# Side-chain swaps in a minibinder against a Corynebacterium SCP domain

The target comes from the bacterial SCP orthologue domain-containing protein of Corynebacterium argentoratense.

Target sequence: MSAHNTPSINQQVASWARGAAETPSRSLLASAVRETVAYAASLRPGKSVELRVPPFAAAQLIDGPAHKRGTPPNVVEISPKDWILCVLGEQTINDAASASLSGTRAGEVQSVLDHMAG

Starting 69-residue minibinder: SEEELDRLLFLYLFYRAAKAAEAAGTPPPEELSTISAEIDGVPYTFSYDPDYLPGYAREFEEELRRRRQ

In silico complex, binder last:
């Protein structure tokens, strides 16, 4: 027997991110963030960019050089609300108010987001 | 604040992974690793490069020091 979870955004979570609904349960939000972050990592796997959506998820994305010590060479940290808006295609990673991008390739997360919209 | 507590929880989960790796005494694997936790029915899932675990542990310790009054 296998469990199969395809990535989707719960409508309550999406409406909340748009400012049209109340905050979803922490469990619903966590699941939406976890599933969309995992899907993003599956589209462009690698170790060059660390995506952080505290407190629920983190992943490594995009092929290319990685450090062998210290800190990741490229980091994106973003709130759950802003991450969901980016996944929905309603803002870019560079325009997200809570996003913190570090490293010259961190903006490449947008190429992954472009494939997720729709 | 709630955002500060959420970030502290985020860093704490990495800190636990770093301390478990130190206690095991094994070299870090070259592949990505995963933290999966469930707290009060809420899932937390982190894929990470184990080479960065000491850095995450330092971030957590620094955040604790900053919260001192």
């Amino acid at each position: 027997m296998s469990a199969h979870n395809t990535p989707s955004i719960n409508q309550q979570v999406a409406s909340w991110a748009r400012g049209a609904a109340e905050t979803p349960s922490r469990s619903l939000l966590a699941s939406a963030v976890r599933e969309t972050v995992a899907y993003a990592a599956s589209l462009r796997p690698g170790k060059s960019v660390e995506l952080r959506v505290p407190p629920f998820a983190a992943a490594q994305l995009i092929d290319g050089p990685a450090h062998k010590r210290g800190t990741p060479p490229n980091v994106v940290e973003i709130s759950p609300k802003d991450w969901i808006l980016c996944v929905l295609g309603e803002q870019t990673i560079n325009d997200a108010a809570s996003a913190s991008l570090s490293g010259t390739r961190a903006g490449e997360v947008q190429s992954v987001l472009d494939h997720m919209a729709g | 604040s709630e955002e500060e507590l959420d970030r502290l929880l985020f860093l704490y989960l990495f800190y636990r992974a770093a301390k478990a790796a130190e206690a095991a005494g094994t070299p870090p694997p070259e592949e990505l690793s995963t933290i999966s936790a469930e707290i009060d029915g809420v899932p937390y899932t982190f894929s990470y490069d184990p080479d960065y675990l000491p850095g995450y542990a330092r971030e957590f310790e620094e955040e604790l020091r900053r919260r001192r009054q």

Nothing here is measured: every structure and every effect on binding is a model's prediction.

The site centres on the target's strand F56 to Q60, which pairs with the binder's second strand through backbone hydrogen bonds. The binder's first helix lies against target P54 and P55, while its second reaches the target loop from H67 to P72. Charged target residues surround this centre, including R26, R34, K47, E50, R52 and E77.

Each trial makes swaps in the parent, the best binder so far.

## 1. F46→W/Y52→I

Relative to the parent, predicted binding of F46→W/Y52→I deteriorates sharply. Binder F46 rests on target P55 through A58, and binder Y52 hydrogen-bonds to the target's H67 backbone. The variant cannot be placed reliably. Tryptophan may crowd the strand, while isoleucine cannot supply that hydrogen bond.

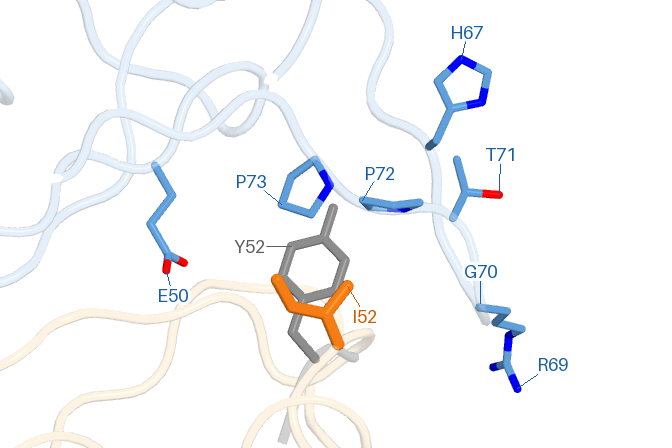
Y52→I near target H67, R69 and P72, with the old side chain gray, the new one orange and target residues blue. Dashes in these pictures mark polar contacts in a single prediction; the discussion ignores those that don't recur across predictions.

## 2. F10→D/V42→Y

For F10→D/V42→Y, modelled binding falls steeply. Binder F10 covers target R52, P54, P55 and A58, while binder V42 meets target R26, S27 and F56. No dependable complex emerges, perhaps because aspartate puts charge on a largely nonpolar patch, or because tyrosine outgrows valine's space.

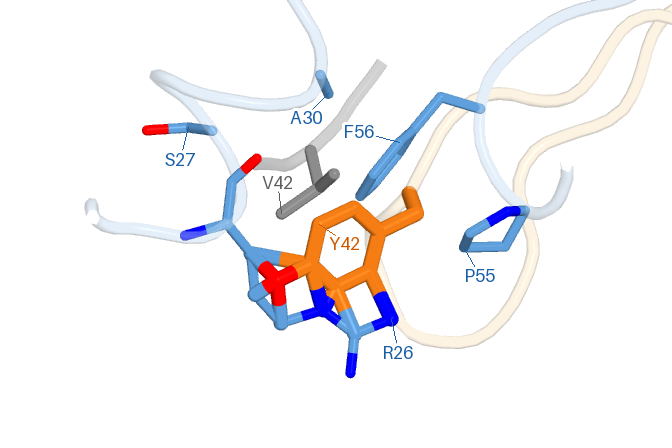
V42→Y beside target R26, S27 and F56.

## 3. R7→V/P43→L

R7→V/P43→L yields a much looser binder in the prediction. The parent's R7 forms a salt bridge with target E77, and its P43 sits against target A30. The variant's position is uncertain. Losing the bridge may outweigh any relief from repulsion by target R52, though leucine could also contribute.

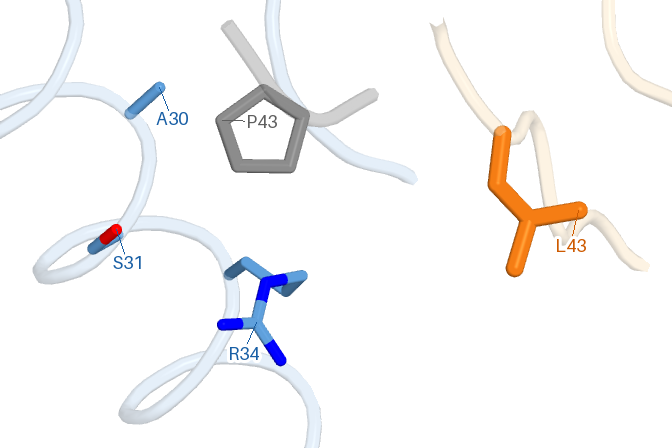
P43→L, overlaid on the parent's pose, near target A30, S31 and R34.

## 4. R7→Y/S47→K

One would expect R7→Y/S47→K to bind far more weakly than the parent. The charge facing target E77 disappears again. Binder S47 bonds to target A58 and Q60, and a long, positive lysine may fit poorly there. Without a trustworthy pose, both explanations remain tentative.

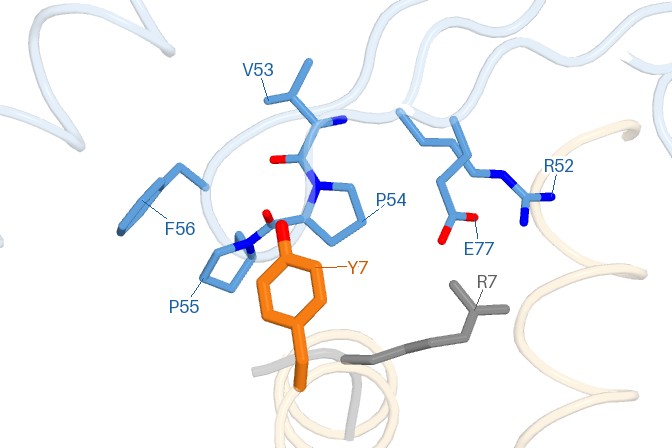
R7→Y, overlaid on the parent's pose, near target R52 and E77.

## 5. P43→S/D51→E/Y52→Q

The predicted affinity of P43→S/D51→E/Y52→Q trails the parent's. Binder Q52 still meets target H67 but loses tyrosine's hydrogen bond and its packing against target R69, T71 and P72. Binder S43 and E51 only graze the target, and binder E30 loses its bond to target K47. Thinner contact overall probably explains the decline.

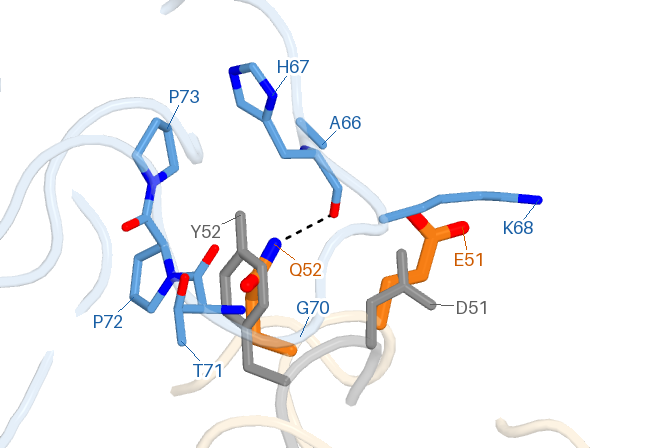
Y52→Q and D51→E beside target H67, K68 and P72.

## 6. L9→Q/Y44→F

L9→Q/Y44→F brings a large predicted loss of affinity. Binder L9 only brushes target R26, whereas binder Y44 hydrogen-bonds to it and lies on target P55 and F56. Phenylalanine keeps the ring without the hydroxyl, so that bond may matter, but the new pose is unreliable and glutamine's share is unknown.

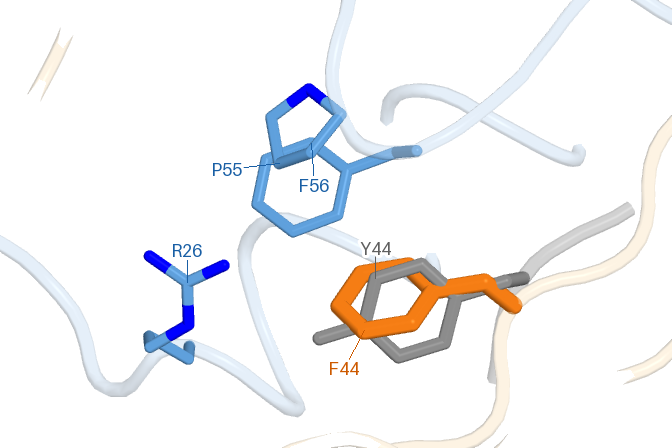
Y44→F beside target R26, P55 and F56.

## 7. D6→Y/V42→W/Y56→K

With D6→Y/V42→W/Y56→K, computed binding deteriorates greatly. The swaps remove binder D6's salt bridge to target R26, replace binder Y56, which hydrogen-bonds to target E50, and again enlarge binder V42. Any of these could explain why no convincing complex appears.

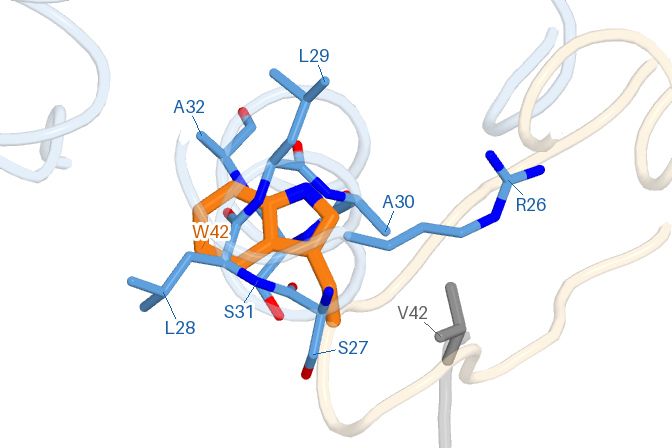
V42→W, overlaid on the parent's pose, near target R26, S27 and A30.

## 8. P43→Q/Y44→D

For P43→Q/Y44→D, binding is predicted to weaken severely. The new contacts are uncertain, but aspartate, though complementary in charge to target R26, has no ring to cover target P55 and F56. Losing proline's fit against target A30 may add to the cost.

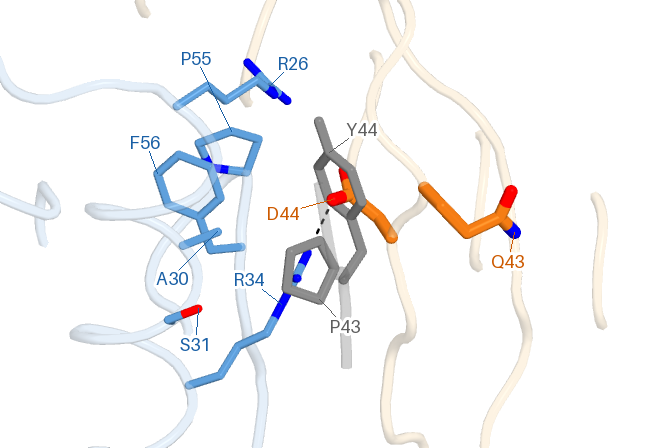
Y44→D and P43→Q near target R26, A30 and F56.

## 9. Y44→T/E59→P

Applied to the parent, Y44→T/E59→P yields a far looser modelled binder, with no settled placement. Threonine is probably too short to replace tyrosine's contacts. Proline removes binder E59's salt bridge to target R52 and may distort the second helix.

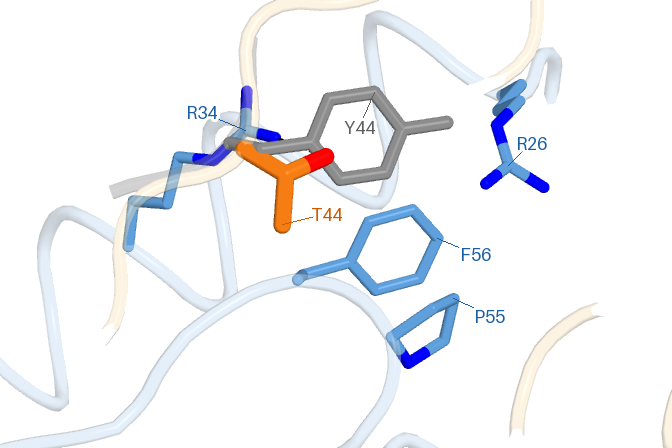
Y44→T near target R26, P55 and F56.

## 10. F10→Y/D49→N/D51→S

One would expect F10→Y/D49→N/D51→S to bind about as tightly as the parent. Binder Y10 keeps most of phenylalanine's packing, while binder N49 gives up the salt bridge to target K47. New hydrogen bonds, from binder S51 to the target's K68 backbone and binder G41 to target S27, may compensate. The starting design remains the parent.

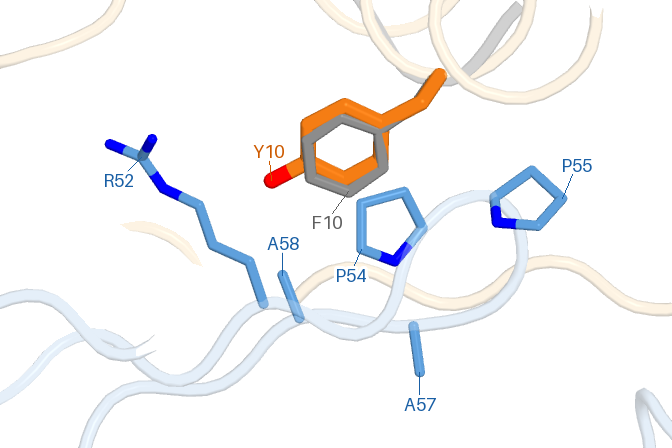
F10→Y against target R52, P54 and P55.

## 11. Y52→L/Y56→F

The computed affinity of Y52→L/Y56→F falls far below the parent's. Both swaps remove hydroxyls, one bonded to the target's H67 backbone and one to target E50. The variant finds no reliable position, suggesting that nonpolar bulk alone is insufficient at one or both sites.

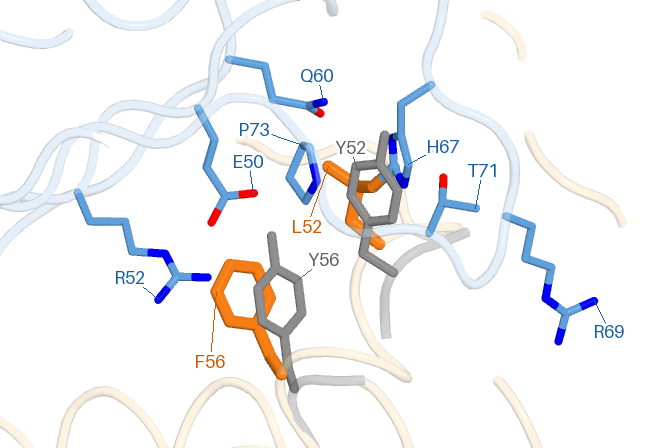
Y52→L and Y56→F near target E50, H67 and R69.

## 12. E2→D/L9→K

E2→D/L9→K produces a large predicted affinity loss. Both original residues merely skim target R26, so their contacts do not explain it, and the new pose is doubtful. Repulsion between lysine and that arginine is one possibility.

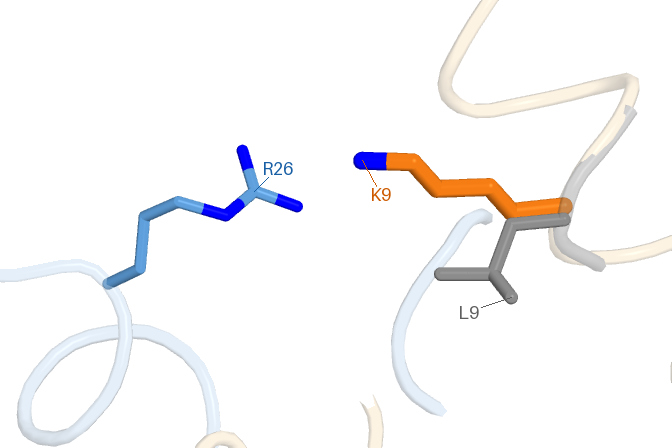
L9→K beside target R26.

## 13. T45→E/S47→T/D51→S

Relative to the parent, predicted binding of T45→E/S47→T/D51→S improves greatly. Binder E45 adds a salt bridge to target R34 while keeping the backbone bonds to target F56 and A58. Binder T47 preserves serine's bonds, and its branched side chain generally suits strands. Binder S51 makes only glancing contact, and binder D49 and Y52 shed some packing. The new bridge is a plausible cause, though it is not tested alone. This variant becomes the parent.

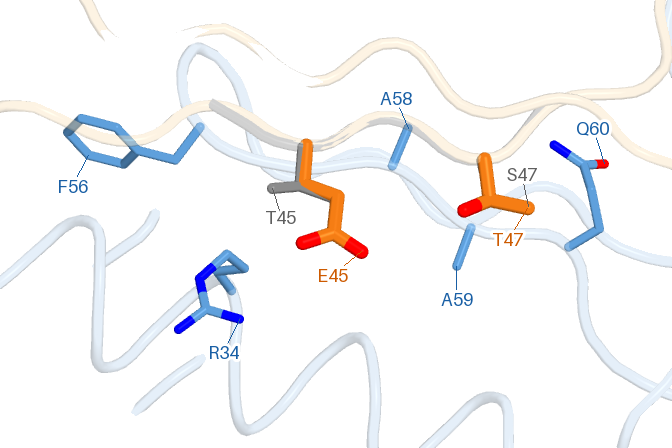
T45→E and S47→T beside target R34, A58 and Q60.

## 14. F46→L/D49→L

For F46→L/D49→L, modelled binding improves. Binder L46 covers less than phenylalanine, retaining target A57 and A58. Binder L49 trades the salt bridge with target K47 for packing, presumably along lysine's hydrocarbon stem. Binder S51 now bonds to the target's K68 backbone, and binder Y52 regains packing on target H67, suggesting better seating against that loop. Both swaps carry forward.

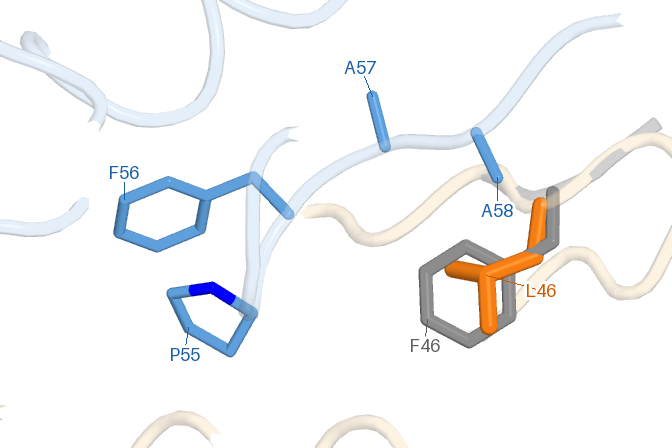
F46→L against target P55 through A58.

## 15. L9→E/K19→R

L9→E/K19→R yields a binder predicted to be roughly equivalent to the parent. Binder E9 gains a salt bridge to target R26 and packing on target P55, while binder position 19 still makes no lasting contact. The bridge may add little because binder D6 already pairs with that arginine. Neither swap is kept.

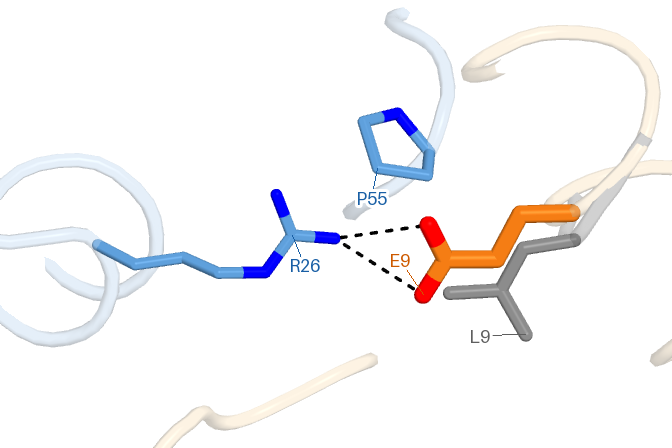
L9→E beside target R26 and P55.

## 16. E45→T/Y52→G

One would expect E45→T/Y52→G to bind more weakly than the parent. Threonine keeps the strand pairing but offers target R34 a hydrogen bond in place of the salt bridge. Glycine abandons tyrosine's loop contacts, and binder S51 loses its bond to target K68. Either swap could account for the decline.

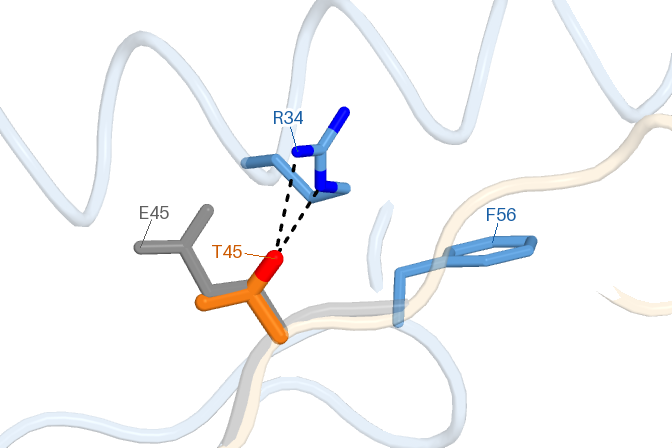
E45→T beside target R34 and F56.

## 17. F10→M/Y48→N

The predicted affinity of F10→M/Y48→N trails the parent's by a wide margin, and its placement is uncertain. Flexible methionine may cover target P54 and P55 less well than a flat ring. Binder Y48 hardly reaches target Q60, so any cost there might arise within the binder's own fold.

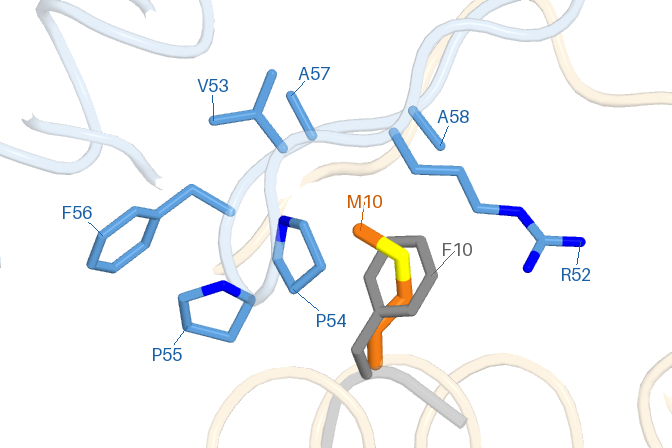
F10→M near target R52, P54 and P55.

## The best design and what the target wants

The best design comes from trial 14 and carries T45→E/F46→L/S47→T/D49→L/D51→S. It is predicted to bind far better than the start, with a confidently modelled interface.

Final sequence: SEEELDRLLFLYLFYRAAKAAEAAGTPPPEELSTISAEIDGVPYELTYLPSYLPGYAREFEEELRRRRQ

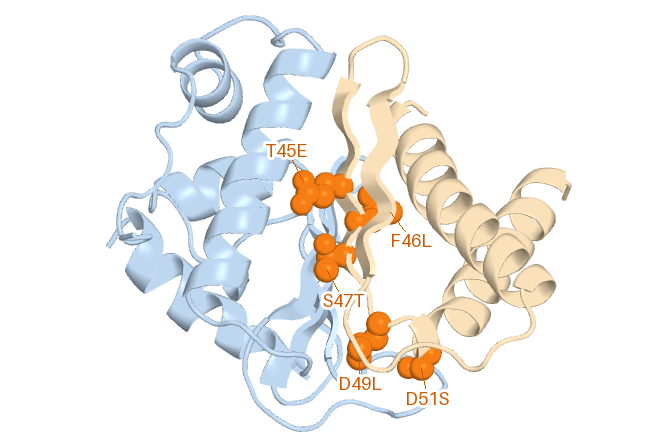
The final complex, with the target pale blue, the binder pale orange and side chains that differ from the start as orange spheres.

The predictions favor a binder strand paired with target F56 to Q60. On the binder, they favor glutamate at 45 facing target R34, leucines at 46 and 49, threonine at 47 and serine at 51. Because swaps come in groups, each individual preference is an inference.

Around that strand, they favor an aromatic ring at binder position 10 over the target's prolines, and tyrosines at 44, 52 and 56 that both pack and hydrogen-bond. The binder's compact V42 and P43, and its salt-bridging D6, R7 and E59, also appear worth keeping.

They argue against bulky rings at binder position 42, tryptophan at 46, lysine at 9 or 47, and proline at 59. An added salt bridge does not guarantee tighter predicted binding, so judge it alongside the contacts already present.